How does an antibody grip a surface that water already suits so well? Our target, a SnoaL-like domain-containing protein from Actinomycetes, presents acidic side chains, arginines and exposed backbone, with only small nonpolar patches among them. Every polar group we bury gives up its water and needs a partner in return.

Here is the target: MTDDRAQDPVATARIAAAKAYVDALVSHRSGDVSLHPDCTRVEFGIKTGRNGPHIARSLARGPQFRLIHRISGFEAEVDGHTVTTRYFVHVHPKPLGLAAPVSETFVIDEDDRIRAIVARFGVPRRLRD

And here is our starting antibody Fv: VH: QVQLQESGPGLVKPSETLSLTCTVSGFSIMDYIFHWVRQAPGKGLEWLGVIASGYETYYNTPFTSRLTISVDTSKNQFSLKLSSVTAADTAVYYCARREGGYYRHWGQGTLVTVSS VL: EIVLTQSPDFQSVTPKEKVTITCRASQSYNGRVHWYQQKPDQSPKLLIKHAFVRMSGIPSRFSGSGSGTDFTLTINSLEAEDAATYYCQQRLYSSSTFGQGTKLEIK

Folding the sequences together gives this model.
Amino acid sequence: MTDDRAQDPVATARIAAAKAYVDALVSHRSGDVSLHPDCTRVEFGIKTGRNGPHIARSLARGPQFRLIHRISGFEAEVDGHTVTTRYFVHVHPKPLGLAAPVSETFVIDEDDRIRAIVARFGVPRRLRD
Amino acid sequence: QVQLQESGPGLVKPSETLSLTCTVSGFSIMDYIFHWVRQAPGKGLEWLGVIASGYETYYNTPFTSRLTISVDTSKNQFSLKLSSVTAADTAVYYCARREGGYYRHWGQGTLVTVSS
Amino acid sequence: EIVLTQSPDFQSVTPKEKVTITCRASQSYNGRVHWYQQKPDQSPKLLIKHAFVRMSGIPSRFSGSGSGTDFTLTINSLEAEDAATYYCQQRLYSSSTFGQGTKLEIK
């Protein structure tokens, strides 16, 4: 057994659901994300996604996500139905090398769909290697 | 109760376009992600493509030049069109709803035969 | 693209026997193979999600195991109603792929 996560299929599925959302911030492929129809998104205490279809469209076409060209440093923890993620979003213009830290929580339902998203992010800064 | 029902002509001539519709009841098609899967007689399941958010489509590579998946929100339906069909396209066609990566809800399937 | 290869293609079995069906993915995959049962003239039925998790209403004689690229569906003490074709399935992003199928028949 070389991968302990293979023995915890529920946690693996929940992390994968959250990771699909994070990857879609760059790919803009909203079909890769499994969103509950009633899913909500809150950013800094402000509701920015009122339901699943609204969030999907924002991922696919939202101008605010077009500023993101890469993610890095993805980490995740699972506690029951909640996935907590931490990563950096790298923002345009690329030559400036700016990235912002992101902390998000995702609530994942019994059918492995995202039910709620709460995000906080910091000020973009030059990320050191 | 979630229901999906395929419908369309059972017989299509070679070189013409196969056209099928999946009618969805119990929920809005804009709320979920839907796939088309087919099965040739005596053969396995073959994934064709997906429509997400009512407009994002992705097709299996062999079908990218011939397949179109579309939606009609007023009728709560989504459709498949496969152009330039041959006998190899004879199959039972299923529509299915995707949950978190798998399919719990399938239509009953409709057989389409491609023959002169 | 992921290719799923099942083994065996066909097996004739006696009731009460243990049956093992394998699914091998062409690329390493993190626990997301799903298993379906399809009886003649019926739509596929989801048995097991995420390699291990039996769906509600599925008899306890069905179980799944595996990791990486190698996955197994096991039927402990086969019953006559289990004669069917079995498929593994994997989703990669928005796309999906199925194994070629394993047909089980009762001797």

Residues are numbered sequentially along each chain. All structures and outcomes are computed rather than measured, with binding changes reflecting how a structure prediction model rates each variant's interface.

## Design 1: Both third loops

We begin with heavy-chain G100→A / light-chain S94→R, and predicted affinity falls sharply. Originally, the glycine pairs backbone to backbone with target D111, while the serine hydrogen-bonds to target G31 and D32. The variant has no reliable pose, and we cannot separate the swaps. The starting antibody remains the current lead.

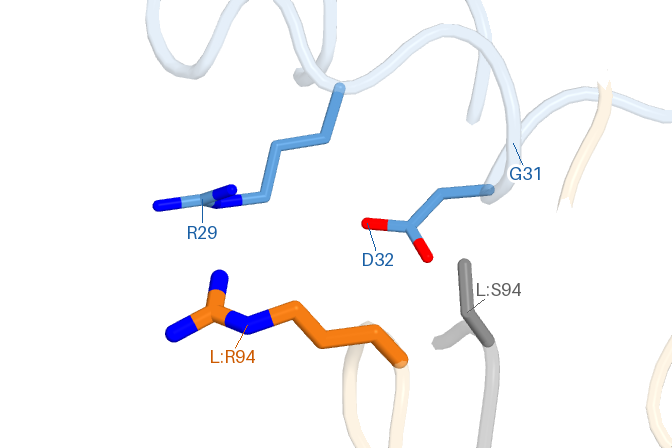
Light-chain S94→R beside target R29, G31 and D32, with the old side chain gray, the new one orange and the target blue. Only one of the repeated predictions is pictured each time, with dashes for its possible hydrogen bonds; some don't hold up in repeat predictions, and the text doesn't count them.

## Design 2: Around light-chain CDR2

Light-chain K49→R / V53→Y is predicted to be strongly damaging. The lysine forms a salt bridge with target D112 and hydrogen-bonds to the backbone of target E110. Arginine pairs with target D111 instead, and tyrosine loses valine's packing against target P9. The whole pose shifts, perhaps to accommodate the extra bulk, costing heavy-chain packing at target P37 and G31.

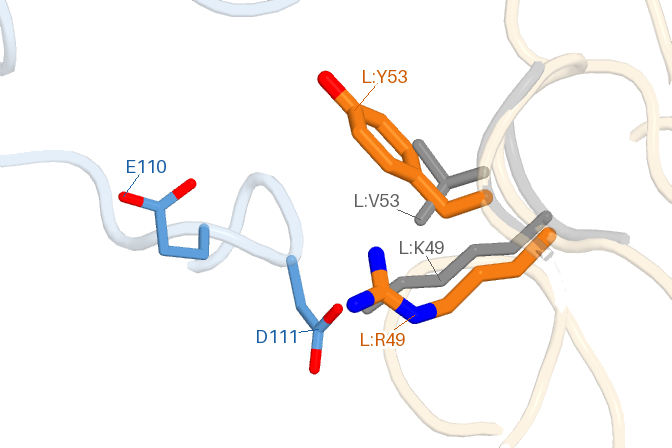
Light-chain K49→R / V53→Y near target E110 and D111, with the old binder laid onto the new pose.

## Design 3: Serine in heavy-chain CDR3

Heavy-chain G100→S, alone, gives a far poorer predicted binder. Where glycine bonds to the backbone of target D111, serine leaves no trustworthy arrangement. Serine has the same backbone groups, so we might infer that the contact depends on glycine's flexibility or close approach.

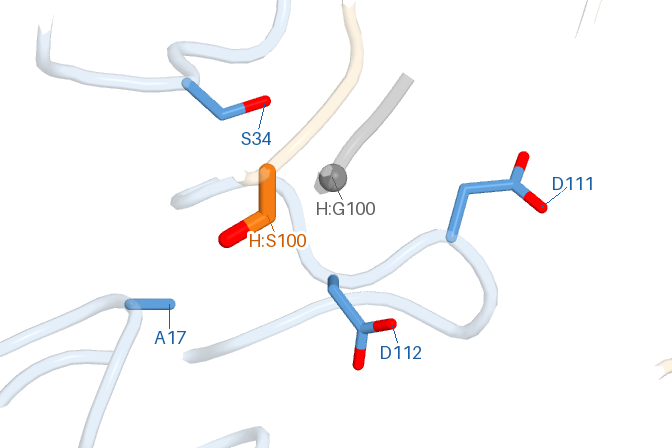
Heavy-chain G100→S among target A17, S34, D111 and D112.

## Design 4: Two heavy-chain charges

With heavy-chain E56→L / R97→E, predicted affinity drops steeply. Reversing the arginine's charge could ease repulsion from target R113, but leucine cannot reproduce glutamate's hydrogen bonds to target S30 and G31. Without a dependable pose, either swap could be responsible.

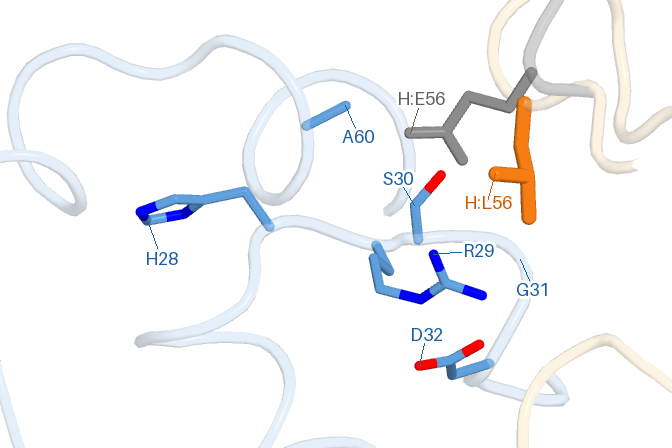
Heavy-chain E56→L near target S30 and G31, with the variant laid onto the earlier pose.

## Design 5: Smaller side chains

Heavy-chain A52→G / light-chain S94→A is predicted to be highly deleterious. The original alanine only grazes target G31, whereas the serine hydrogen-bonds with target G31 and D32. Losing its hydroxyl is a plausible cause, though the swaps come together and the new pose is uncertain.

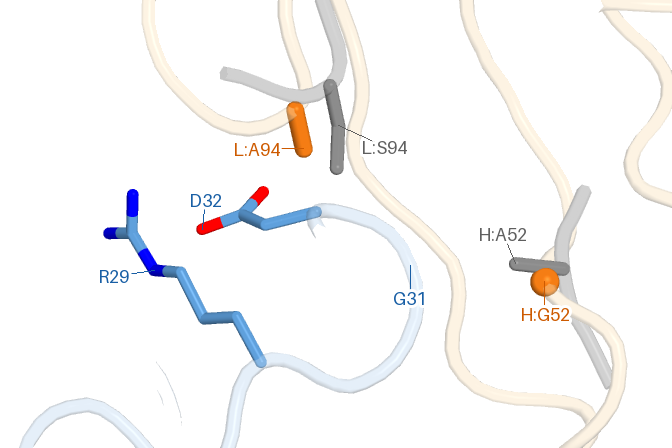
Light-chain S94→A / heavy-chain A52→G beside target R29, G31 and D32.

## Design 6: Lysine in light-chain CDR3

With light-chain Y93→K, predicted affinity rises. Both residues lie against target D32, and a positive charge probably suits that acidic neighbor better, although no salt bridge appears. Heavy-chain Y55 loses its packing with target R57, but this becomes the current lead.

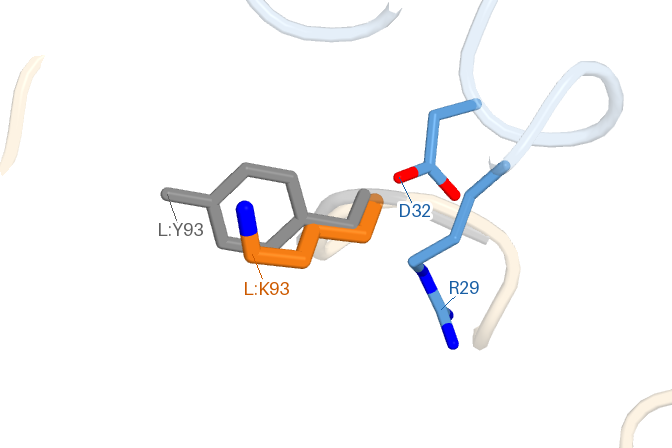
Light-chain Y93→K beside target R29 and D32.

## Design 7: Four aromatic swaps

Heavy-chain E56→W / R98→F / light-chain K49→H / H50→Y is a much poorer predicted binder. In the current lead, the heavy-chain pair hydrogen-bonds along target S30 to S34, and the light-chain pair engages target E110, D112 and A13. The new rings probably cannot rebuild that polar network, and no convincing pose emerges.

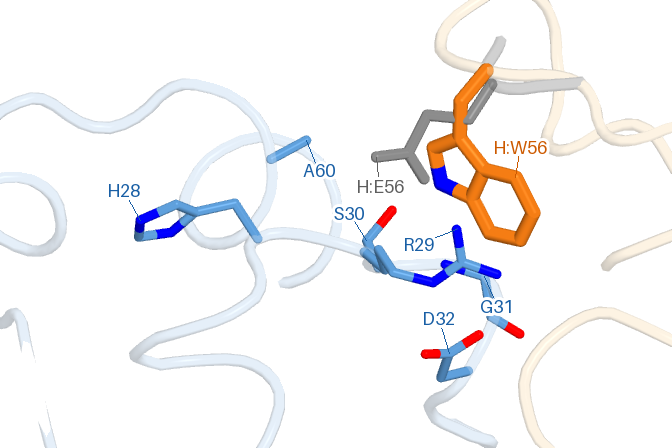
Heavy-chain E56→W near target S30, G31 and A60, with the variant laid onto the earlier pose.

## Design 8: Two leucines

Heavy-chain M30→L / light-chain R32→L is predicted to be advantageous. The first position still brushes target P53, and the second still rests on target P9, whose nonpolar ring may prefer leucine to arginine. Heavy-chain Y102 also gains packing against target D112. We cannot divide the credit, and both swaps carry forward.

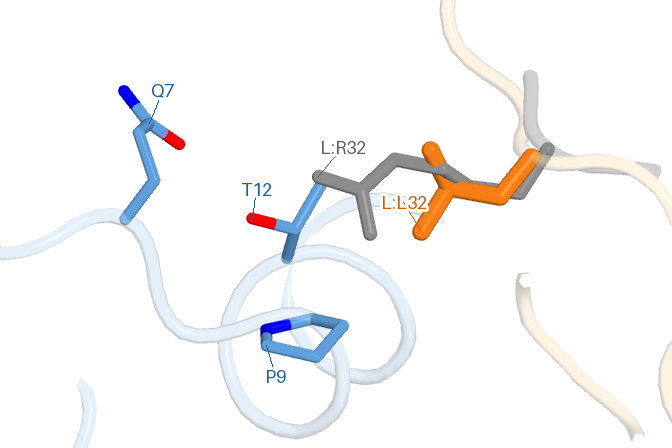
Light-chain R32→L near target Q7, P9 and T12.

## Design 9: Serine in heavy-chain CDR1

Heavy-chain D31→S is predicted to be neutral. Serine sits against target P37 just as aspartate does, suggesting that this contact needs no charge. The current lead stands.

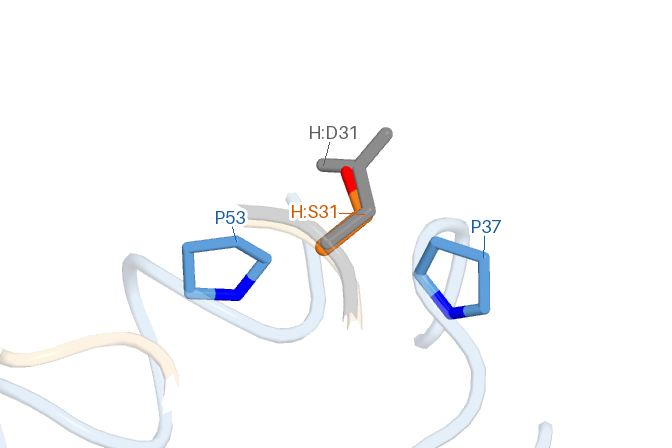
Heavy-chain D31→S near target P37 and P53.

## Design 10: Swaps across three loops

Heavy-chain D31→S / G54→S / E56→D / light-chain G31→V is a better predicted binder. Heavy-chain position 54, previously without a steady partner, now hydrogen-bonds to target S30 and, through its backbone, to target R61. The shorter aspartate surrenders glutamate's hydrogen bonds and only skims the surface.

Nearby, heavy-chain S53 and Y58 gain packing on target P53 and G31 respectively, while heavy-chain R98 loses its bond to target S34. Heavy-chain S31 stays against target P37, and the light-chain valine makes no lasting contact. The rearranged heavy-chain CDR2 is thus the likeliest explanation, and all four swaps enter the current lead.

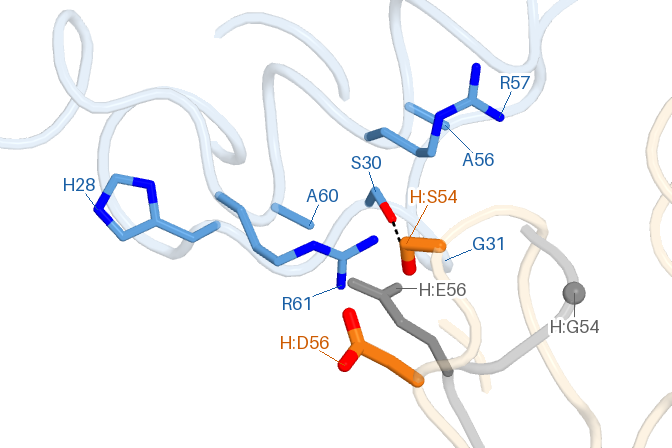
Heavy-chain E56→D / G54→S near target S30, G31, A60 and R61.

## Design 11: Charges in heavy-chain CDR3

After heavy-chain R97→K / G100→D, predicted affinity falls a long way. Lysine preserves the charge that sits near target R113, while aspartate puts an acid where glycine meets target D111. No reliable pose results, but the earlier serine swap makes glycine's loss the main suspect.

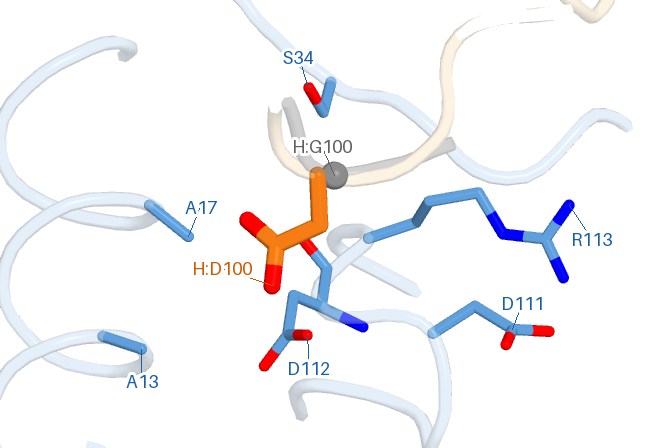
Heavy-chain G100→D near target D111, D112 and R113, with the variant laid onto the earlier pose.

## Design 12: Rings in and out

Heavy-chain S53→H / E99→Y / light-chain K49→H / F52→L is predicted to be damaging. The heavy-chain histidine keeps contact with target P53, but tyrosine trades glutamate's salt bridge to target R113 for packing. The light-chain histidine loses lysine's bonds to target E110 and D112, and leucine lets go of target P9. The missing charge pairs may explain the decline.

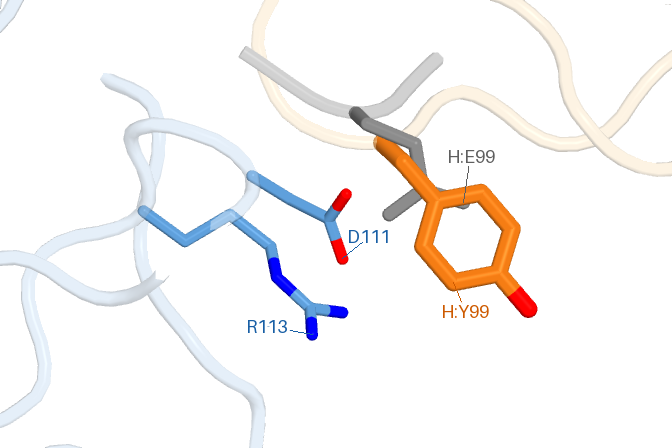
Heavy-chain E99→Y beside target D111 and R113.

## Design 13: Near a target proline

Heavy-chain L30→G / S53→M is predicted to be beneficial. Position 30 remains marginal to target P53. Where serine packs only against that proline, methionine reaches target L35, G52, P53 and A56. Its flexible, nonpolar side chain plausibly fits this patch, though glycine may contribute too. Heavy-chain S31 loses contact with target P37, and both swaps join the current lead.

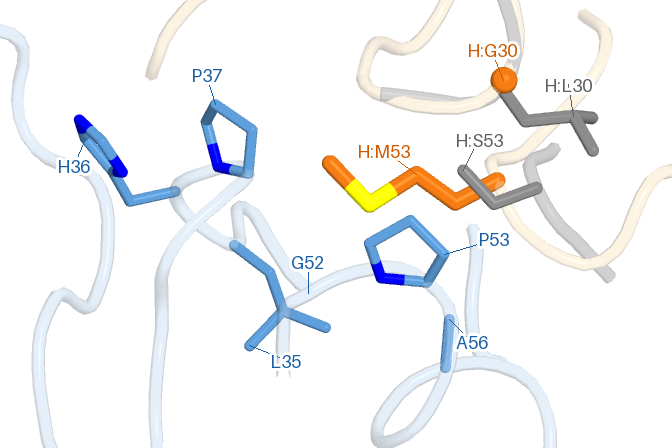
Heavy-chain S53→M / L30→G near target L35, G52, P53 and A56.

## Design 14: Two swaps on each chain

Heavy-chain Y58→F / R97→K / light-chain K49→D / F52→L sends predicted affinity sharply down. Phenylalanine keeps tyrosine's packing but loses its hydrogen bond to the backbone of target G31. The new lysine and leucine keep their predecessors' contacts. Aspartate, however, replaces a salt bridge to target D112 with likely repulsion from target D111, and heavy-chain Y102 also loses its bond to target D112. That charge reversal is a likely contributor.

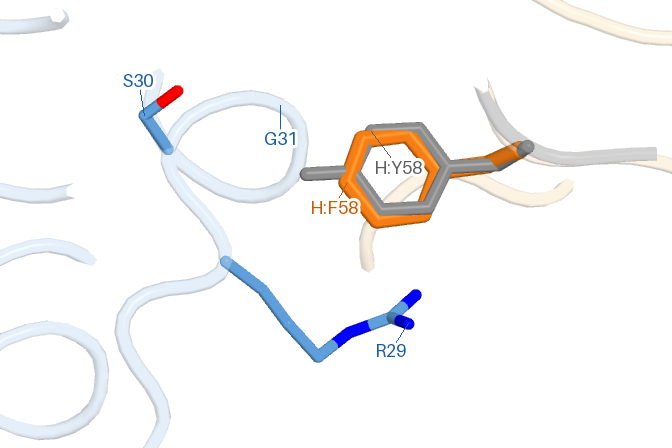
Heavy-chain Y58→F beside target R29, S30 and G31.

## Design 15: Two hydroxyl-bearing residues

Heavy-chain Y32→D / light-chain S94→G gives a poorer predicted binder. Aspartate abandons tyrosine's packing on target P37. Glycine retains a backbone bond to target D32 but none of serine's side-chain bonds. The salt bridge from heavy-chain E99 to target R113 also disappears, so the cost may be spread across the interface.

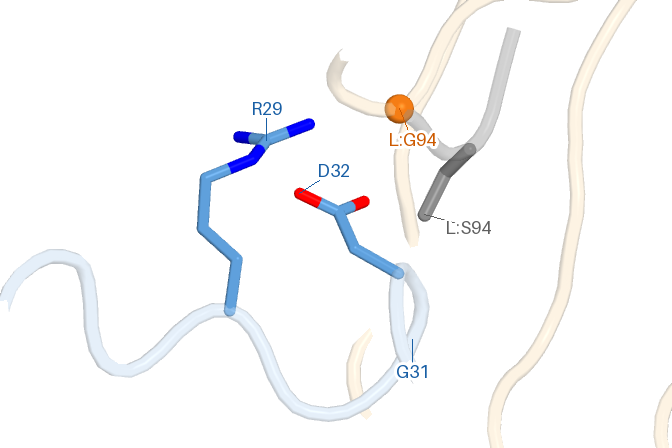
Light-chain S94→G beside target R29, G31 and D32.

## Design 16: Glutamate and arginine

Heavy-chain G100→E / light-chain K93→R is predicted to be deleterious. Glutamate loses glycine's backbone pairing with target D111 and contacts target S34 and D112 instead. Where lysine simply packs, arginine gains a salt bridge to target D32 but approaches positively charged target R29. A pose survives here despite glutamate's bulk, so size alone seems not to explain the preference for glycine.

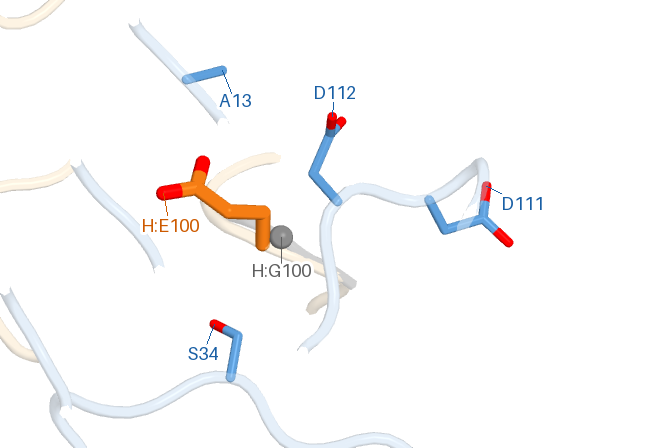
Heavy-chain G100→E among target A13, S34, D111 and D112.

## What this target wants

Design 13 is our overall best, a far better predicted binder than the start, with a confidently modelled interface. It carries heavy-chain M30→G / D31→S / S53→M / G54→S / E56→D and light-chain G31→V / R32→L / Y93→K.

Its sequence is: VH: QVQLQESGPGLVKPSETLSLTCTVSGFSIGSYIFHWVRQAPGKGLEWLGVIAMSYDTYYNTPFTSRLTISVDTSKNQFSLKLSSVTAADTAVYYCARREGGYYRHWGQGTLVTVSS VL: EIVLTQSPDFQSVTPKEKVTITCRASQSYNVLVHWYQQKPDQSPKLLIKHAFVRMSGIPSRFSGSGSGTDFTLTINSLEAEDAATYYCQQRLKSSSTFGQGTKLEIK

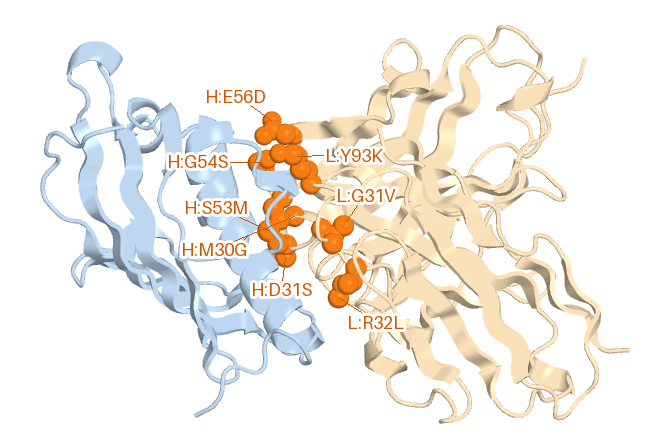
The final complex, with the target pale blue, the binder pale orange and side chains that differ from the start as orange spheres.

Along target E110 to R113, the predictions favor close polar matching. Heavy-chain G100 pairs with the backbone, heavy-chain Y102 adds hydrogen bonds, and heavy-chain E99 and R104 and light-chain K49 supply complementary charges. Around target G31 and D32, they favor hydrogen-bonding side chains at heavy-chain Y58 and R98 and light-chain R91 and S94, with lysine at light-chain 93.

Toward the edges, the favored designs offer nonpolar surfaces to the target's prolines through heavy-chain Y32 and M53 and light-chain L32 and F52. Small polar residues suit heavy-chain 54 and 56, where aspartate ultimately forms a salt bridge with target R61.

Most of these preferences are inferred from combined swaps or modelled contacts. With that caution, the predictions argue against replacing heavy-chain G100 or light-chain K49, removing the hydroxyl of light-chain S94, or trading the polar network for hydrophobic bulk.